Side-chain variants of a nanobody directed at a CRM domain protein

The starting design was a 126-residue nanobody (VHH), modelled against helices and loops of a CRM domain-containing protein from Gammaproteobacteria.

Target sequence: MPLTNQQIRHLRSLAHHLKPIVMIGEKGVTENLSTELNRALEDHELIKVSIAGADKEERGTITKALCQTSGAQLVQRIGRISVLYRPSQKPQIVIPTRN

Starting nanobody: EVQLVESGGGVVQPGGSLRLSCAASGFTYDYYYDHWVRQAPGKGPEWVSSIFGENGDTLYADSVKGRFTISRDNSKNTLYLQMNSLRPEDTALYYCARNPFKYDPSIENYRIRLYSSQGTLVTVSS

Co-folded model of the target and the binder:
Amino acid sequence: MPLTNQQIRHLRSLAHHLKPIVMIGEKGVTENLSTELNRALEDHELIKVSIAGADKEERGTITKALCQTSGAQLVQRIGRISVLYRPSQKPQIVIPTRN
Amino acid sequence: EVQLVESGGGVVQPGGSLRLSCAASGFTYDYYYDHWVRQAPGKGPEWVSSIFGENGDTLYADSVKGRFTISRDNSKNTLYLQMNSLRPEDTALYYCARNPFKYDPSIENYRIRLYSSQGTLVTVSS
């Protein structure tokens, strides 16, 4: 289910101090990226992805592809950073419940 | 290691008030996001409220807005939930949960952990 605005605001606050742990360089989306992304999301649930070597439109396209392939939801985009969220099988981050 | 001990539960009539406390000990973490969660009999966990450690911003579930107030006393490392105008549907096991952030130099980033207390029972009945 899509994140509510309250859930997004909560996750943005949590993400404030995090640094990117997944880097997408000039090579773009590589064969190992999907594996790395799934591992990062399962370990951390809320992550920053840095996308270098692309303009704003391309970064948006890459971000959508990352979300589609991983099942993560977009929390925020700032510059070359996309903040993604996917709860693990044992959720560690408390978020507001729907409604 | 972090220990969370809650208190303040009990039996109260509808319309009454209770104040829950959650004292934390042990620290090696840089930041904390603190939460109250409740679980009514036969139901799953329901998030109640959060307070953010850096600047004290608060969030509340719609079901408790205007009646419950989350707060904390950093000098005692204690989280509070002031519950006013209690209703029978507020009957639940209340526990505190903490999402601490710890910087991990090996990944040059923060790790987020979850700690939860055992819970204290609040019963709202005549």

Residues are numbered sequentially along each chain, without an antibody numbering scheme. The binder's Tyr31 and Tyr110 both lay against target His17, while its Tyr33, Phe52 and Leu59 covered His10, Ser13 and Leu14 on the same target helix. In the long CDR3 loop, binder Asn99 and Asn109 hydrogen-bonded to the backbone of two target loops. None of these nanobodies was made or assayed; all structures and binding effects are predictions. Each variant was built on the current lead, initially the starting design, and its mutations were kept only if it improved on that lead.

1. The first variant combined p.Tyr31Phe and p.Tyr103Pro. Tyr31 rested on target His17, and Tyr103, in CDR3, grazed target Lys19. Predicted binding was much weaker, and the complex could not be modelled reliably. Proline may have distorted the loop, but its effect was not separated from the loss of the Tyr31 hydroxyl.

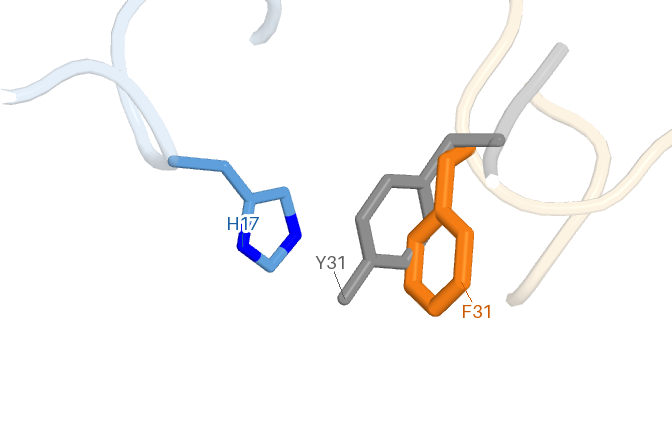
The p.Tyr31Phe mutation beside target His17, overlaid on the earlier pose, with the old side chain gray, the new one orange and target residues blue. In every panel, a dashed line is a polar contact in that particular model; the discussion ignores those that don't recur across predictions.

2. The mutations p.Tyr31Ile and p.Asn99Thr replaced the ring on target His17 and the amide bonded to the backbone of target Gln92 and Val94. Predicted affinity fell sharply. No dependable binding arrangement emerged, and this pair alone could not show which change was responsible.

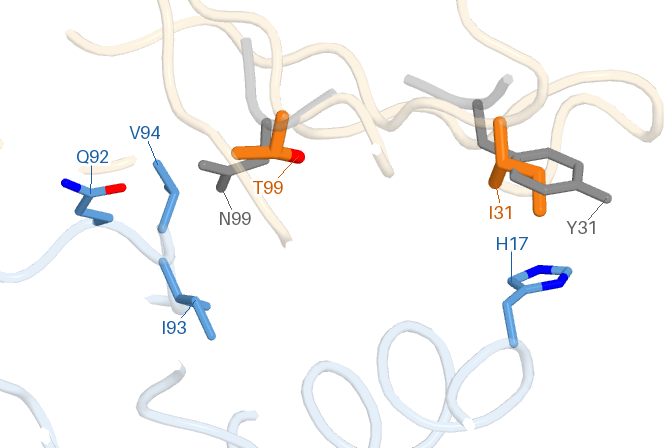
Mutations p.Asn99Thr and p.Tyr31Ile with target His17, Gln92, Ile93 and Val94.

3. Three CDR3 mutations came together: p.Asn99Thr, p.Glu108Trp and p.Ile112Tyr. Asn99 held the target backbone, Glu108 brushed target Lys19, and Ile112 lay against target Ile93. Computed binding went down steeply, leaving the nanobody's placement uncertain. Lost hydrogen bonds or crowding by the new rings could have contributed.

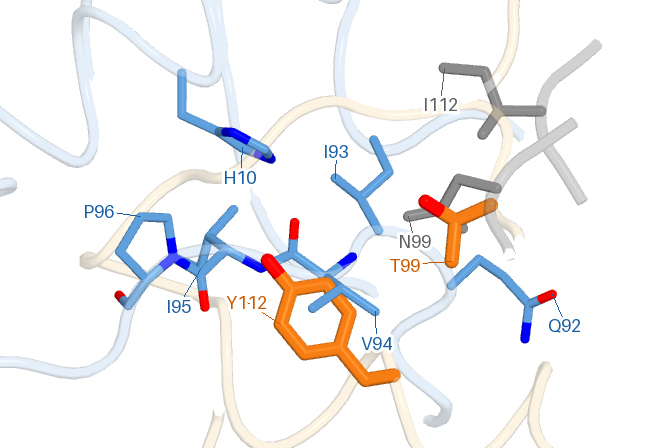
Mutations p.Ile112Tyr and p.Asn99Thr, overlaid on the earlier pose, near target His10 and Gln92 to Pro96.

4. In CDR2, p.Gly53Ser added a small side chain where glycine had made no persistent target contact. The variant was a far better predicted binder and became the current lead. Ser53 made no lasting contact either, but the interface shifted. Binder Arg111 gained a salt bridge to target Asp43, and binder Tyr33 and Ile112 reached target His10 and Leu14, respectively. Target Ser13 lost its backbone hydrogen bond with Tyr33 and its contact with Phe52, while binder Asn109 left target Ile21. Serine is less flexible than glycine, so it may have acted indirectly by steadying the loop.

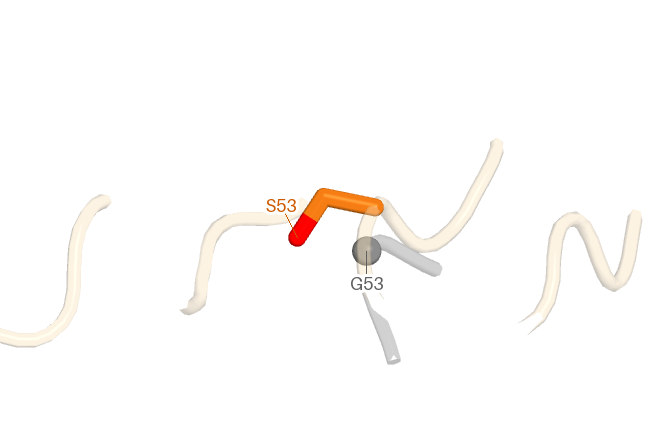
The p.Gly53Ser site, with no target residue near enough to draw.

5. Next, p.Tyr33His accompanied p.Asn99Thr. Tyr33, in CDR1, touched target His10 and Leu14 and hydrogen-bonded to Ser13, while Asn99 held the target's C-terminal loop. Predicted binding was far weaker, with no trustworthy model of the complex. The shorter histidine might not span the same helical patch, although it was never examined alone.

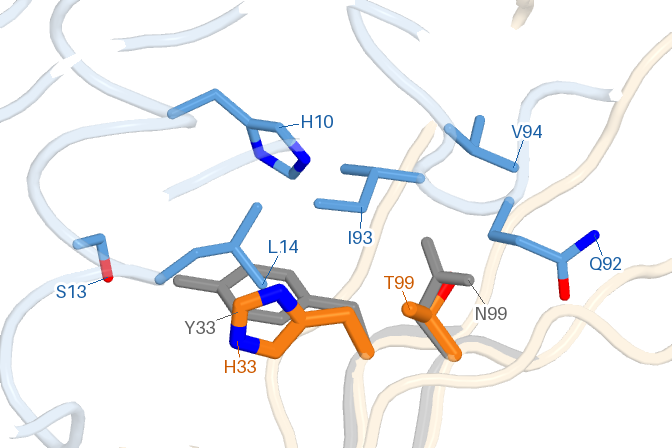
Mutations p.Asn99Thr and p.Tyr33His, overlaid on the earlier pose, with target His10, Ser13, Leu14 and Gln92 to Val94.

6. On its own, p.Asn99Thr changed only the residue bonded to the backbone of target Gln92 and Val94. Predicted affinity fell steeply, and the binder had no well-defined position. An asparagine amide can donate and accept hydrogen bonds along an exposed backbone, a geometry that the shorter, branched threonine probably could not match. This mutation could have been enough to account for variants 2, 3 and 5.

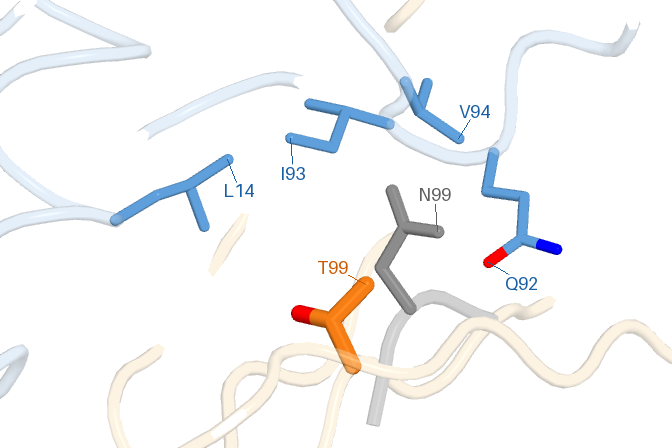
The p.Asn99Thr mutation among target Leu14, Gln92, Ile93 and Val94.

7. This variant carried p.Tyr31Phe, p.Tyr33Asp and p.Arg111Tyr. The two original tyrosines lined the target helix from His10 to His17, and Arg111 paired with target Asp43 while leaning on His44. It was a much poorer predicted binder and could not be placed with confidence. A carboxylate near the hydrophobic target Leu14 and the removal of the salt bridge were both plausible costs.

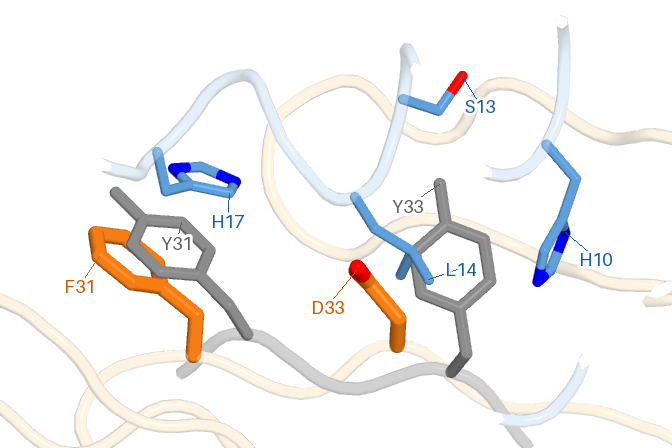
Mutations p.Tyr33Asp and p.Tyr31Phe along target His10, Ser13, Leu14 and His17.

8. Two aromatic residues became aliphatic through p.Tyr31Ile and p.Phe101Leu. Tyr31 had touched target His17, and Phe101 had touched target Leu14, His17 and Leu18. Computed binding went up, and both mutations joined Ser53 in the current lead. Ile31 and Leu101 each sat against His17, binder Phe52 returned to target Ser13, and binder Asp57 formed a salt bridge with target Arg9. In exchange, binder Tyr33 lost its hydrogen bond to Ser13, and Trp47 lost contacts with target Gln6 and Thr97. The smaller side chains may have let the helix settle more comfortably, though neither could be credited separately.

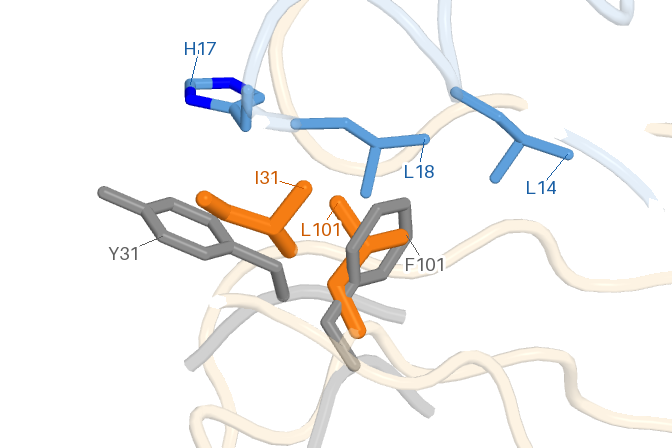
Mutations p.Phe101Leu and p.Tyr31Ile with target Leu14, His17 and Leu18.

9. At the end of CDR2, p.Thr58Gln lengthened a residue that only skimmed target Arg9. Predicted affinity was essentially unchanged, so Thr58 stayed. Gln58 hydrogen-bonded through its backbone to Arg9, while the salt bridge from binder Arg111 to target Asp43 disappeared. The two effects may have cancelled, or both may have been minor.

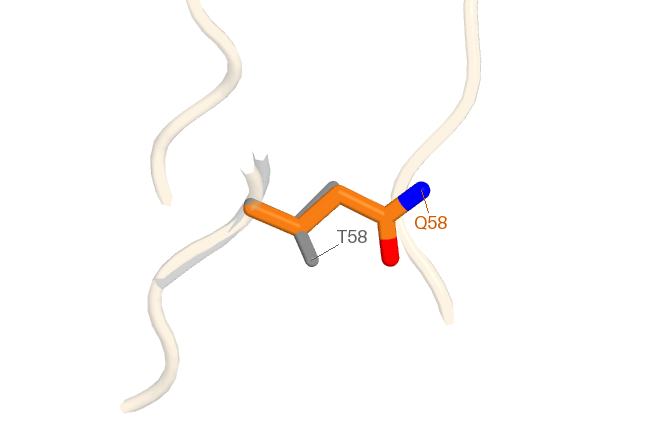
The p.Thr58Gln site, with no target residue within drawing range.

10. The mutations p.Tyr29Phe, p.Asn99Thr and p.Tyr110Lys were applied together. Tyr29 had no consistent target partner, Asn99 bonded to the target backbone, and Tyr110 rested on target His17. Computed binding dropped far below that of the current lead, and no reliable complex was obtained. Thr99 was a likely cause, given variant 6, but the other changes could have added to the loss.

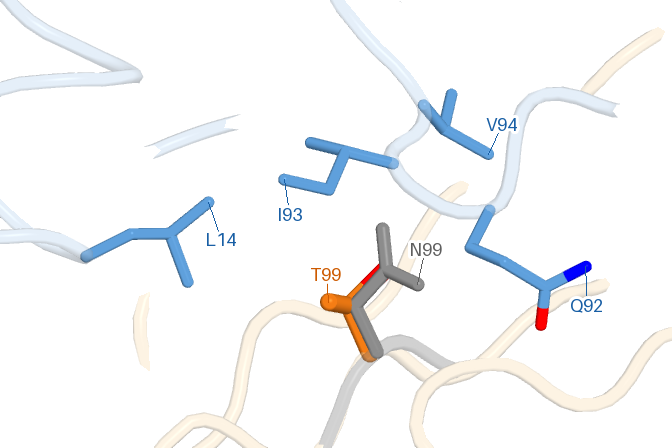
The p.Asn99Thr mutation, overlaid on the earlier pose, with target Leu14 and Gln92 to Val94.

11. Adjacent CDR3 residues were altered by p.Tyr110Pro and p.Arg111Lys. Tyr110 had contacted target His17, and Arg111 had engaged target Asp43 and His44. Predicted binding was much weaker. Pro110 only grazed His44, and Lys111 touched Asp43 and His44 without a salt bridge. Binder Trp47 and Leu114 gained contact with target Val94, but binder Phe52, Asp57 and Ile112 lost their partners on the His17 helix. Removing the ring may have loosened the hold on that helix.

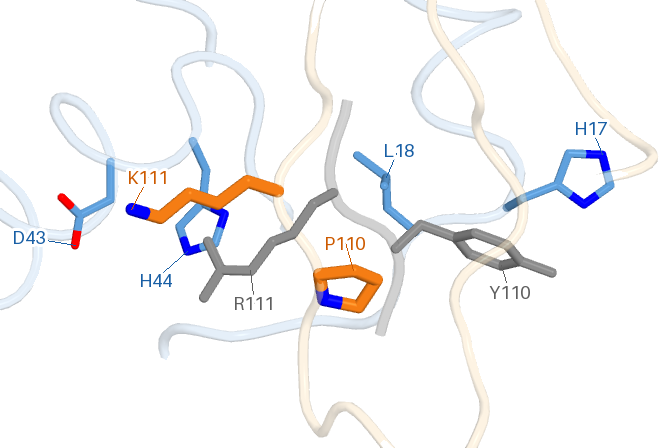
Mutations p.Arg111Lys and p.Tyr110Pro with target His17, Leu18, Asp43 and His44.

12. The pair p.Asn109Tyr and p.Tyr110Asn swapped the residue bonded to the backbone of target Lys19 with the one lying on target His17. Predicted affinity fell greatly. Tyr109 met target Ile21 and His44, Asn110 scarcely reached His44, and the salt bridges to target Arg9 and Asp43 were lost. A ring moved one position apparently could not make up for the original interactions.

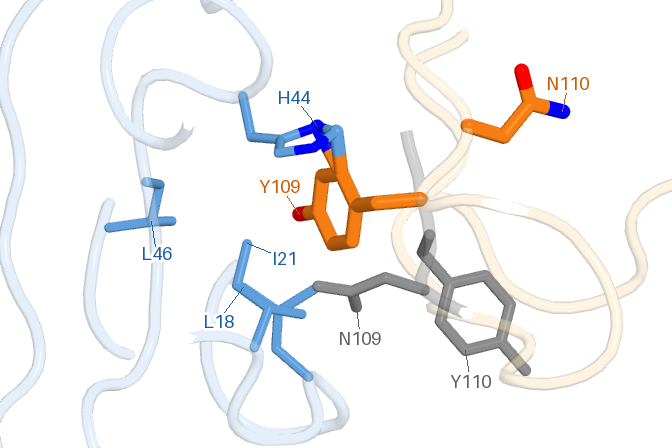
Mutations p.Asn109Tyr and p.Tyr110Asn near target Leu18, Ile21, His44 and Leu46, with the earlier binder overlaid on the new pose.

13. The single mutation p.Tyr110Lys put a flexible, charged chain in place of the ring against target His17. The result was a far poorer predicted binder with no convincing placement. Together with the proline and asparagine variants, this suggested that the site favored a broad aromatic face against the histidine.

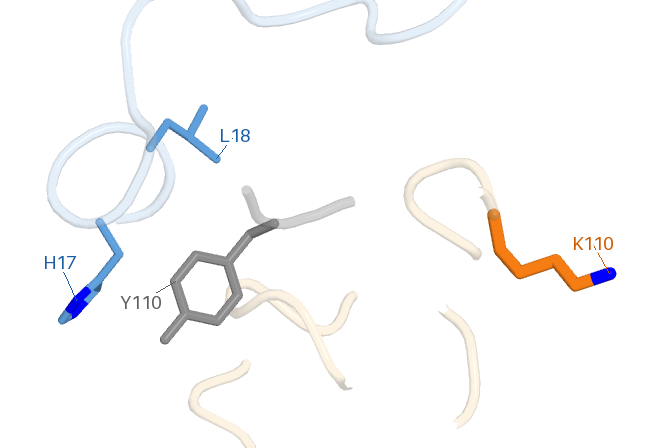
The p.Tyr110Lys mutation, overlaid on the earlier pose, beside target His17 and Leu18.

14. Here p.Ile31His changed another neighbor of target His17, and p.Arg111Tyr changed the partner of target Asp43 and His44. Computed binding went down sharply. His31 kept the His17 contact and added hydrogen bonds to the backbone of target Ser13 and Leu14, and binder Asn99 gained contact with target Ile93. Tyr111 still touched His44, but the salt bridges to Asp43 and Arg9 were gone. Burying a polar ring or losing the arginine may have outweighed the new bonds.

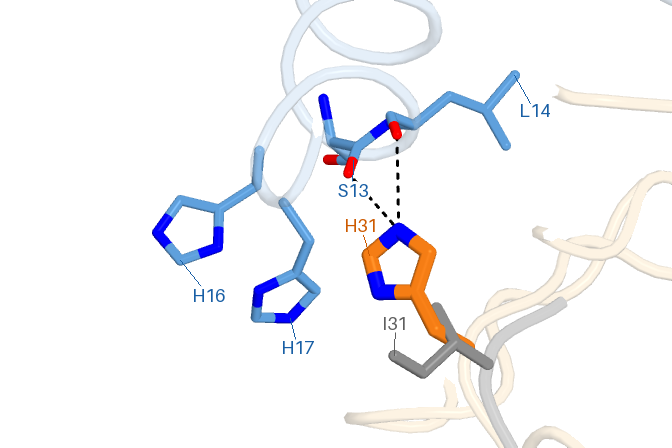
The p.Ile31His mutation with target Ser13, Leu14, His16 and His17.

15. This variant combined p.Phe52Tyr, p.Lys102Glu and p.Asn109Thr. Phe52 lay on target Ser13, Lys102 had no stable contact, and Asn109 touched target Lys19 and bonded to its backbone. Predicted affinity rose, and all three mutations entered the current lead. Tyr52 kept its packing and added a hydrogen bond to the Ser13 backbone, Thr109 preserved the Lys19 interactions, and Glu102 found no regular partner. Binder Tyr33 regained its bond to Ser13, while Asp57 lost its salt bridge to target Arg9. The new hydroxyl at position 52 offered a plausible explanation, but no variant isolated it.

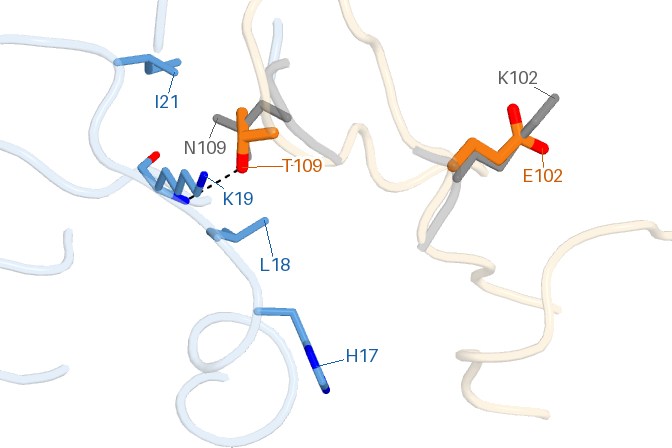
Mutations p.Asn109Thr and p.Lys102Glu with target His17, Leu18, Lys19 and Ile21.

16. The mutation p.Ile31Leu moved the branch point of a side chain touching target His17. Computed binding held about level, and Ile31 was retained. Leu31 also touched His17, binder Leu101 withdrew from it, and binder Tyr110 gained contact with target Leu18. The position seemed to accept either aliphatic shape.

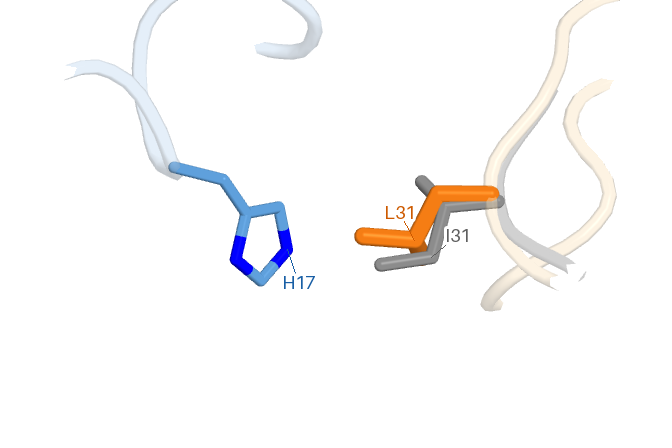
The p.Ile31Leu mutation beside target His17.

The best design overall was variant 15, carrying p.Tyr31Ile, p.Phe52Tyr, p.Gly53Ser, p.Phe101Leu, p.Lys102Glu and p.Asn109Thr. Its interface was modelled with confidence, and its predicted binding was far stronger than that of the starting design.

Final nanobody: EVQLVESGGGVVQPGGSLRLSCAASGFTYDIYYDHWVRQAPGKGPEWVSSIYSENGDTLYADSVKGRFTISRDNSKNTLYLQMNSLRPEDTALYYCARNPLEYDPSIETYRIRLYSSQGTLVTVSS

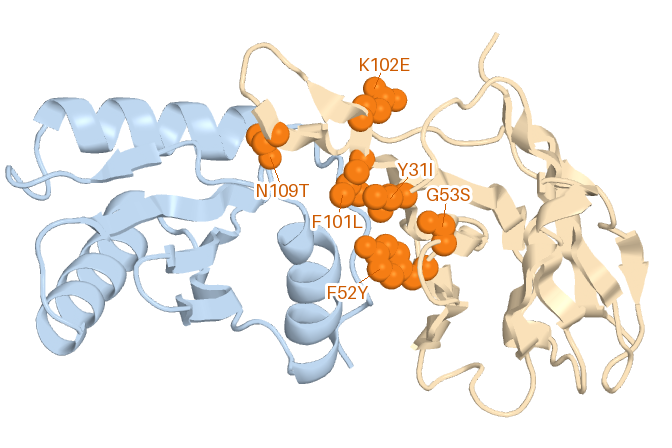
The whole final complex, with the target pale blue, the binder pale orange and side chains that differ from the start as orange spheres.

The predictions favored a binder that enclosed target His17 while hydrogen-bonding to exposed loop backbone. The clearest preferences, each supported by a single mutation, were Asn99 for the backbone of target Gln92 and Val94, Tyr110 against His17, and serine over glycine at binder position 53, away from direct contact. Isoleucine or leucine at binder position 31, together with Leu101, suited the surface around His17. In the final model, binder Tyr33 and Tyr52 combined packing on the helix with hydrogen bonds to target Ser13. Either asparagine or threonine at binder position 109 reached the backbone of target Lys19, while binder Arg111 lay on target His44 and the hydrophobic Ile112 met target Leu14 and Ile93.

The predictions argued most directly against threonine at binder position 99 and against removing the ring at 110. Replacing Tyr33 or Arg111, or putting proline into CDR3, also accompanied large predicted losses, although only in combination with other mutations. An added hydrogen bond did not guarantee stronger predicted binding, and the favored designs all kept both the packing on target His17 and the bonds to the target's loop backbone.